# Binder variants against endoribonuclease YbeY

The target is endoribonuclease YbeY from Lentisphaerota.

Target sequence: MSISLAKEAGRPALRRRRQLLTVLKAAATLAGLEHECGVIAVCLLGKKHMAELNEAFLNHHGPTDVLTFDLRQDARPSAPAITDDDELVIAEIDVCPAVAVEYVGAHGGNPSRELVLYIVHGMLHLSGEDDQTPAARRAMRAAEKRVMDALSQRFDLERFF

Starting minibinder sequence: MSKEEIEKLAKAAIKSAEEAKKAMKEKGQYNKEMDEVLDEIMEILKNDPYNKEKIDEYFNILKRLYLSARRKKGFDDEILSIILEVLRLLNKLR

The two are predicted to dock like this:
Amino acid sequence: MSISLAKEAGRPALRRRRQLLTVLKAAATLAGLEHECGVIAVCLLGKKHMAELNEAFLNHHGPTDVLTFDLRQDARPSAPAITDDDELVIAEIDVCPAVAVEYVGAHGGNPSRELVLYIVHGMLHLSGEDDQTPAARRAMRAAEKRVMDALSQRFDLERFF
Amino acid sequence: MSKEEIEKLAKAAIKSAEEAKKAMKEKGQYNKEMDEVLDEIMEILKNDPYNKEKIDEYFNILKRLYLSARRKKGFDDEILSIILEVLRLLNKLR
Repeated sequence: MSISLAKEAGRPALRRRRQLLTVLKAAATLAGLEHECGVIAVCLLGKKHMAELNEAFLNHHGPTDVLTFDLRQDARPSAPAITDDDELVIAEIDVCPAVAVEYVGAHGGNPSRELVLYIVHGMLHLSGEDDQTPAARRAMRAAEKRVMDALSQRFDLERFF
Repeated sequence: MSKEEIEKLAKAAIKSAEEAKKAMKEKGQYNKEMDEVLDEIMEILKNDPYNKEKIDEYFNILKRLYLSARRKKGFDDEILSIILEVLRLLNKLR
């Protein structure tokens, strides 16, 4: 299992990209994804693109913090297409740094840590957690806390923006 | 959804697919696989817009192609936006 990381141009600018990749690889292991074969694509998107995706796929208005696309269960086999990902992308996690900055502005905290939390949330969805019921939401929050606490013991999560 | 609503959404999806194909050609950004998938979607919707199994199948194929194209910046934003509209309409129909 490997992580790819891409960022749409614009504010806030990403700092310490290599360090963020190291954190995300550790997060994927903690989330139980280390045995997956392929690439998890993490994309940092602006508010406009996040809003478009949120509307198209979830029929919700406005930007959101994270969108997770599980690409592992395709009803038809797709051999690598002519448009080629040279590596097999098994999932895409789209997150919005601007939403993290706004959340922190309203509620306190650190925008880099908040963004990492959004990505961890997407990873936990890929590992089988959901948040559709109050009990499932409690389980998701507990899993998020476990992963974030473990990451904080090993890494500085606060200096990516 | 009513049959009338389904047929209206199918017509809108066919129109958006035609617009995406036209935009790819006009902007010199032709992609054979995307073009063929859009053609299949139009054929499915013209023949049987109630075939939820086929619509779901092609929704997932188009979704994978869209996400890959966006990551690779294979199309400009206008073309990507039209393809995303096709996905939005298929998502309602499936």

All structures and changes in binding described here come from computation, and none has been confirmed by measurement.

## 1. Binder position 71

With tryptophan in place of Arg71, predicted binding is much weaker. The arginine, on helix 3, forms a salt bridge with the target's Glu92 and packs against Cys43 and Val89. Tryptophan lies against the target's Ser4 and Ala41 instead, and binder Glu57 also loses target Arg76. A bulky neutral ring probably cannot replace a flexible side chain that reaches a carboxylate. The starting design remains the parent.

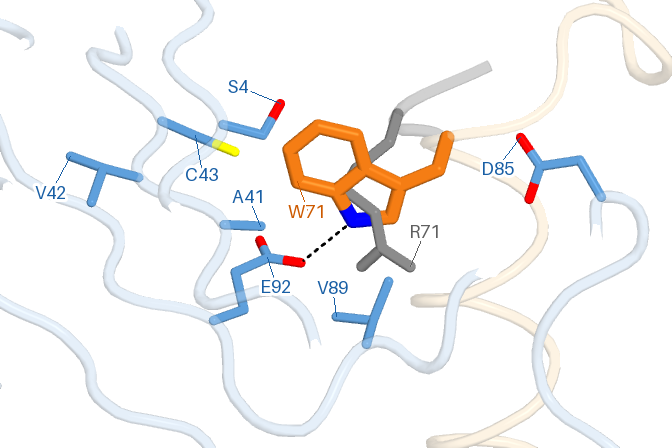
Tryptophan in place of Arg71 near target Ser4, Ala41, Val89 and Glu92, with the old side chain gray, the new one orange and target residues blue. Throughout, dashed lines are the polar contacts of just the one model drawn; the discussion ignores those that don't recur across predictions.

## 2. Binder positions 33, 57, 64 and 70

This variant has leucine in place of Glu33, tryptophan in place of Glu57, lysine in place of Arg64 and tyrosine in place of Arg70. Its predicted binding is much weaker.

The pose shifts, and Tyr70 makes only hydrogen bonds where arginine had salt bridges to the target's Glu92 and Asp94. Lys64 still pairs with target Asp74 but sits near the like charge of Arg76, with which Trp57 can form no salt bridge. Poorer charge matching may outweigh new packing, such as Leu33 against target Ile82.

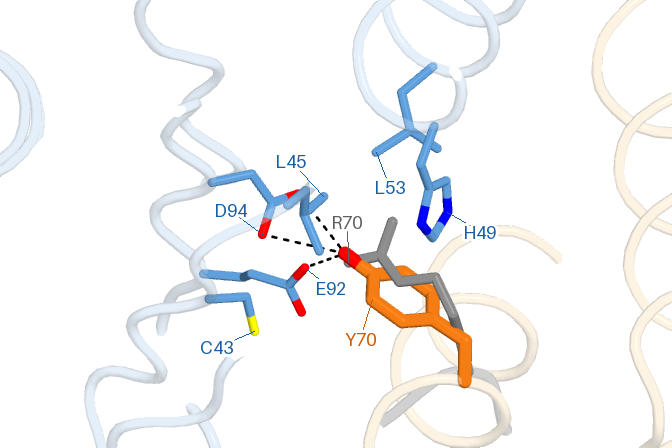
Tyrosine in place of Arg70, with target Leu45, His49, Glu92 and Asp94.

## 3. Binder positions 66, 77, 84 and 88

Alanine in place of Tyr66, glutamate in place of Asp77, isoleucine in place of Leu84 and phenylalanine in place of Arg88 give weaker predicted binding.

Ala66 loses the tyrosine's contact with target Leu53. On helix 4, Leu84 rests against the target helix bearing Glu52, Leu53, Ala56 and Phe57, which Ile84 only grazes in a shifted pose. Glu77 gains a hydrogen bond to target His49 and Phe88 reaches target Glu55, apparently too little to offset the lost packing.

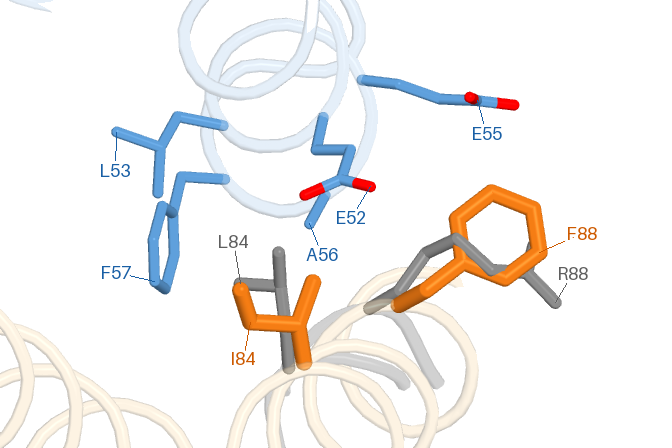
Isoleucine in place of Leu84 and phenylalanine in place of Arg88, beside target Leu53, Glu55, Ala56 and Phe57.

## 4. Binder position 74

Leucine in place of Gly74 makes predicted binding stronger. The loop glycine has no lasting contact with the target, whereas leucine packs against its Ile82. Binder Val37 and Ile61 also meet target Pro80, so the gain plausibly comes from covering this nonpolar target loop. It comes despite the loss of the salt bridge from binder Glu57 to target Arg76. This variant becomes the parent.

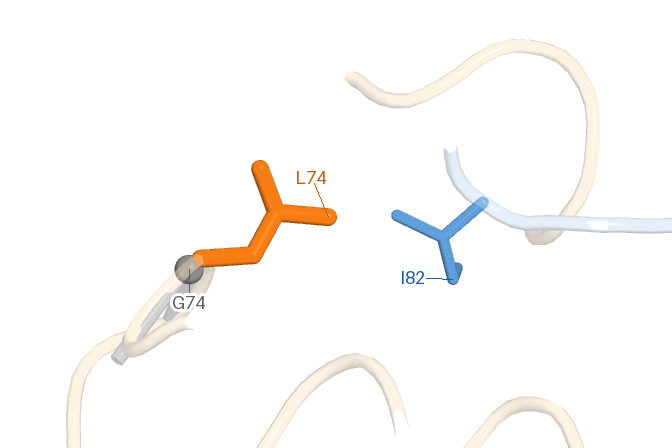
Leucine in place of Gly74, beside target Ile82.

## 5. Binder positions 64, 67, 87 and 88

With histidine in place of Arg64, phenylalanine in place of Leu67, isoleucine in place of Leu87 and lysine in place of Arg88, predicted binding is stronger.

Phe67 keeps the leucine's contacts with target Phe69 and Glu92 and adds Phe57, bringing aromatic rings together. Lys88 gains a salt bridge to target Glu55. His64 gives up a backbone hydrogen bond to target Leu71 but packs against Leu71 and Pro77, while Ile87 stays on target Phe57. No replacement can be credited alone, and all four pass into the new parent.

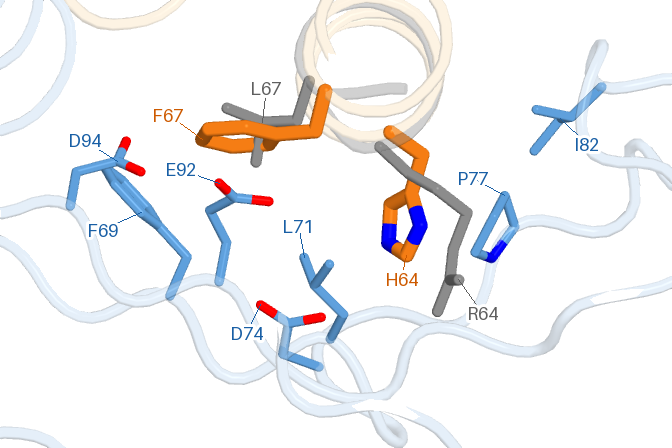
Histidine in place of Arg64 and phenylalanine in place of Leu67, with target Phe69, Leu71, Pro77 and Glu92.

## 6. Binder positions 13, 68, 70 and 77

Predicted binding is essentially unchanged with glycine in place of Ala13, alanine in place of Ser68, methionine in place of Arg70 and serine in place of Asp77.

Met70 loses both salt bridges but packs against target Cys43, Leu45 and His49. Ala68 settles against target Ile82 and Thr83, Ser77 removes a negative charge near target Glu8, and position 13 lies outside the interface. Gains and losses may cancel, suggesting that Arg70's charge is not indispensable. The parent is kept.

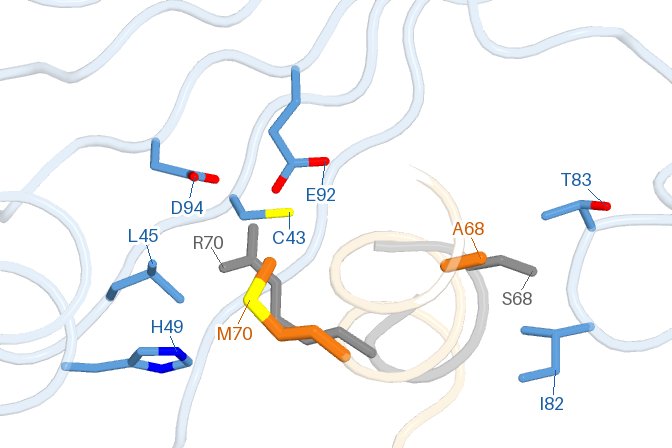
Methionine in place of Arg70 and alanine in place of Ser68, with target Leu45, His49, Ile82 and Glu92.

## 7. Binder positions 33, 65, 72 and 84

Here isoleucine stands in place of Glu33, tyrosine in place of Leu65, asparagine in place of Lys72 and asparagine in place of Leu84. Predicted binding is much weaker.

Ile33 cannot make the glutamate's hydrogen bonds to the backbone of target Ile82 and Thr83, although Tyr65 and Asn72 gain bonds to target Pro80 and Asp86, respectively. Polar Asn84 scarcely reaches the target helix that leucine covers, a plausible source of the decline.

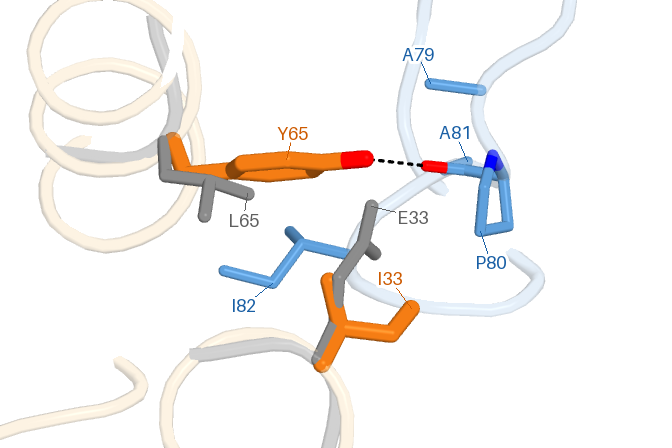
Isoleucine in place of Glu33 and tyrosine in place of Leu65 near target Pro80 and Ile82, with the old binder laid onto the new pose.

## 8. Binder positions 33, 70, 84 and 88

Methionine in place of Glu33, asparagine in place of both Arg70 and Leu84, and arginine in place of Lys88 leave predicted binding much weaker. The complex cannot be modelled reliably, so the new contacts are unknown. Removing Arg70's salt bridges and Leu84's nonpolar packing together may take away too much support.

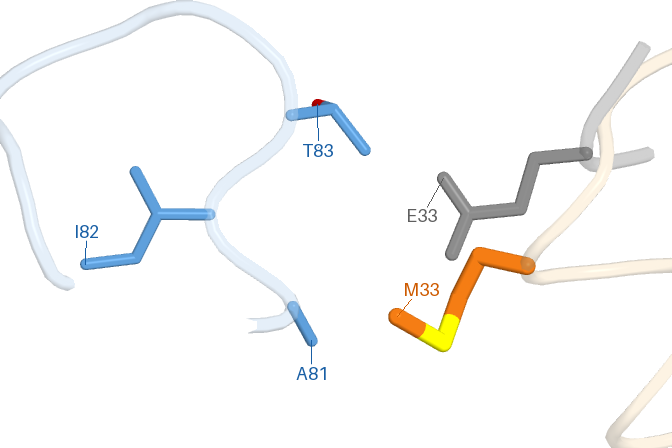
Methionine in place of Glu33, with target Ala81, Ile82 and Thr83.

## 9. Binder positions 65, 67, 69 and 84

With alanine in place of both Leu65 and Phe67, leucine in place of Ala69 and lysine in place of Leu84, predicted binding is much weaker. Again the binder's placement is uncertain. The variant removes side chains that cover target Ile82, Phe57, Phe69 and Leu53, probably stripping out much of the hydrophobic interface.

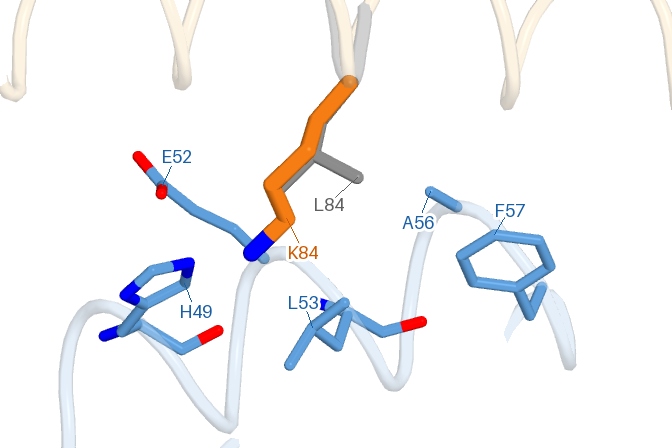
Lysine in place of Leu84 near target Glu52, Leu53 and Ala56, with the variant laid onto the parent's pose.

## 10. Binder positions 33, 63, 70 and 71

This variant carries glutamine in place of Glu33, arginine in place of Lys63, leucine in place of Arg70 and glutamine in place of Arg71. Predicted binding is weaker.

Arg63 preserves the salt bridge to target Asp74, and Gln33 packs on target Pro80 without the former backbone bonds. Leu70 packs much as methionine did, but Gln71 turns toward target Ser4, Ala41 and Val42. Neither arginine now remains to pair with target Glu92, which may explain the difference from variant 6.

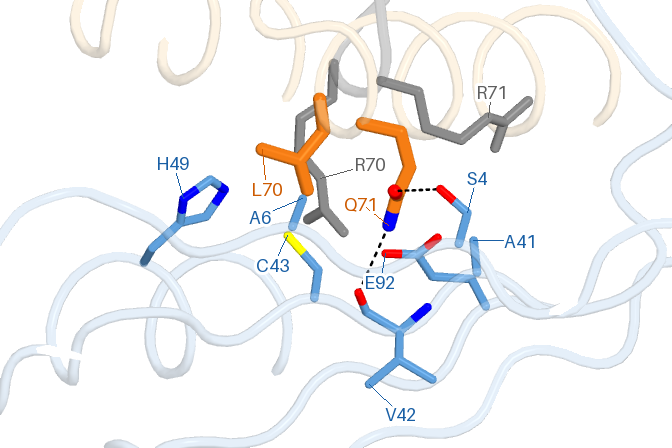
Leucine in place of Arg70 and glutamine in place of Arg71, with target Ser4, Cys43, His49 and Glu92.

## 11. Binder position 84

Lysine in place of Leu84, on its own, makes predicted binding much weaker. It forms a salt bridge with target Glu52 but gives up the leucine's packing against Glu52, Leu53 and Ala56. An exposed ion pair seems a poor exchange for that close fit. This isolates position 84 as sensitive and suggests that it contributes to the declines in variants 3, 7, 8 and 9.

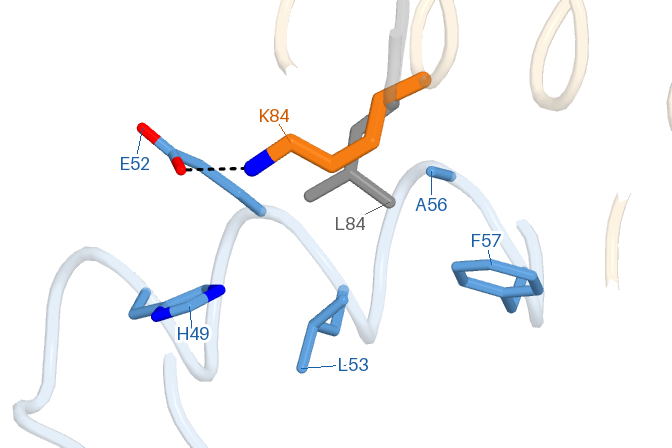
Lysine in place of Leu84, beside target Glu52, Leu53 and Ala56.

## 12. Binder positions 33, 61, 64 and 71

Arginine in place of Glu33, valine in place of Ile61, alanine in place of His64 and histidine in place of Arg71 yield weaker predicted binding.

The smaller Val61 and Ala64 no longer cover target Pro77, and Arg33 touches target Ile82 without bonding to its backbone. His71 retains target Val89 but loses the salt bridge to Glu92, echoing the earlier replacements of Arg71.

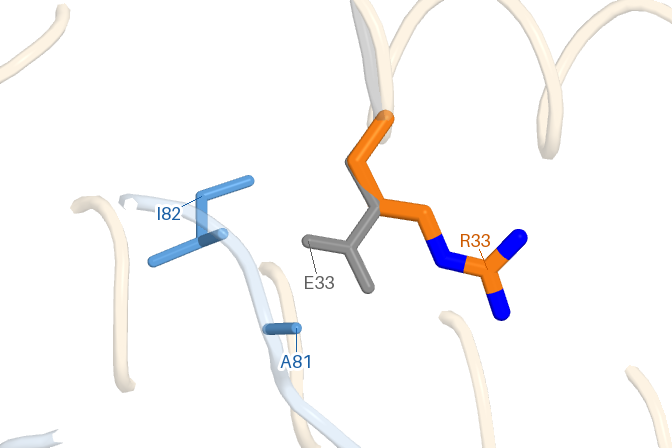
Arginine in place of Glu33 near target Ala81 and Ile82, with the old binder laid onto the new pose.

## 13. Binder position 33

Lysine in place of Glu33 leaves predicted binding about the same. This helix 2 residue loses its backbone hydrogen bonds to the target but packs against Pro80 and Ile82, while binder Asn31 picks up a bond to that isoleucine's backbone. The target loop appears to accept alternative partners, so position 33 is an unlikely main cause of the earlier declines. The parent stays.

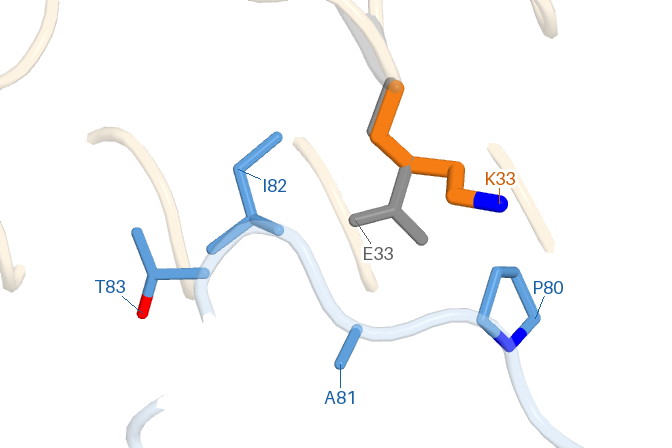
Lysine in place of Glu33, with target Pro80, Ile82 and Thr83.

## 14. Binder position 57

With aspartate in place of Glu57, predicted binding holds roughly steady. The glutamate only brushes target Ser78, while aspartate forms a salt bridge with target Arg76. That pair may be too exposed to matter, and the replacement is not carried forward.

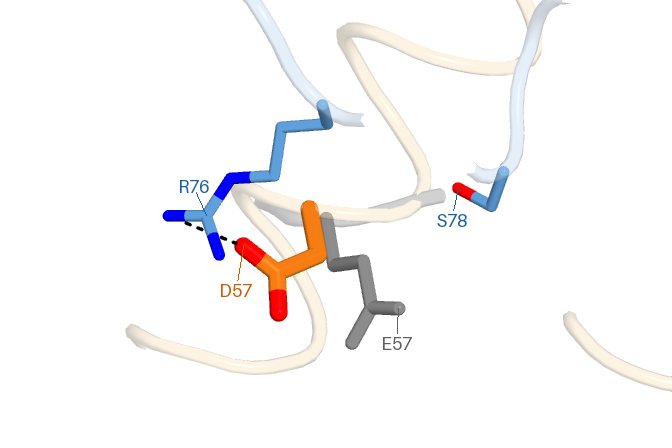
Aspartate in place of Glu57, near target Arg76 and Ser78.

## 15. Binder position 60

Aspartate in place of Asn60 brings no real change in predicted binding. It trades packing against target Ala75 for a salt bridge with Arg76, and binder Ile61 slips off target Pro77. Pairing with this loop arginine again seems to offer little, and the parent is retained.

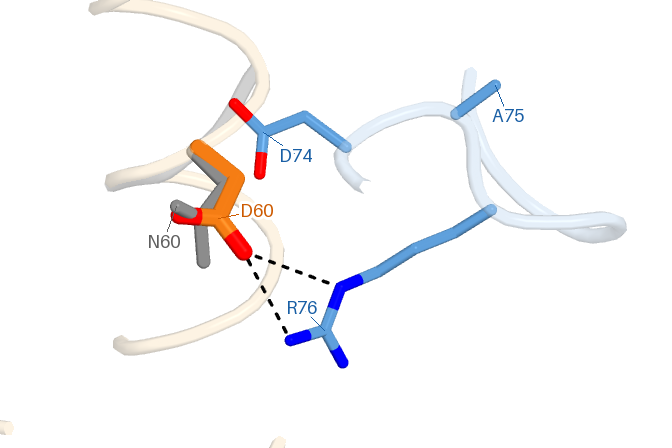
Aspartate in place of Asn60, with target Asp74, Ala75 and Arg76.

## 16. Binder positions 31, 67, 71 and 88

With arginine in place of Asn31, serine in place of Phe67, proline in place of Arg71 and arginine in place of Lys88, predicted binding is much weaker.

Ser67 is too small to cover the target's Phe57 and Phe69. Pro71 loses the salt bridge to target Glu92 and may distort helix 3. Arg88 does not pair with target Glu55, and position 31 makes no lasting contact before or after. Any of the three interface losses could contribute.

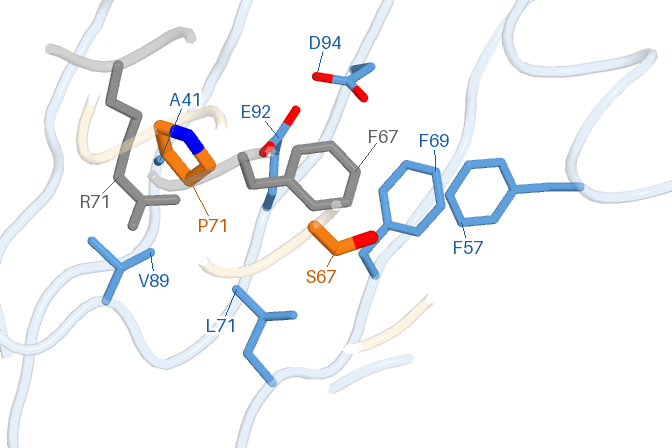
Serine in place of Phe67 and proline in place of Arg71, with target Phe57, Phe69, Val89 and Glu92.

## The resulting design

Variant 5 is the best overall, with much stronger predicted binding than the start and a confidently modelled interface. It carries His64, Phe67, Leu74, Ile87 and Lys88, although Leu74 is no longer among its main target contacts.

Final sequence: MSKEEIEKLAKAAIKSAEEAKKAMKEKGQYNKEMDEVLDEIMEILKNDPYNKEKIDEYFNILKHLYFSARRKKLFDDEILSIILEVIKLLNKLR

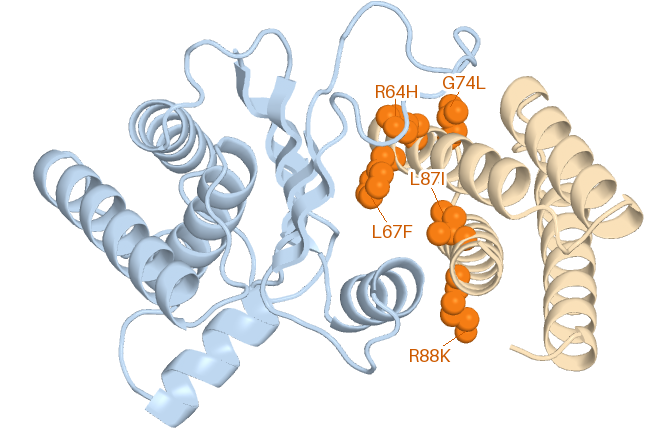
The final complex, with the target pale blue, the binder pale orange and side chains that differ from the start as orange spheres.

## What the target wants

The predictions favor hydrophobic coverage from binder helices 3 and 4, supported by well-placed positive charges. The clearest preferences are leucine at binder position 84, against target Leu53 and Ala56, and arginine at 71, paired with target Glu92. The best design also surrounds target Phe57 with binder Phe59, Lys63, Phe67 and Ile87, sets Tyr66 against target Leu53, and pairs Lys88 with target Glu55. Support for these comes only from contacts or combined replacements.

Binder position 70 suits arginine and may tolerate methionine. Nonpolar contact around target Ile82 appears helpful, while binder position 33 accepts either charge and salt bridges to target Arg76 bring no predicted gain. The predictions argue against polar or charged residues at binder position 84, small ones at 67, and any replacement that costs position 71 its salt bridge.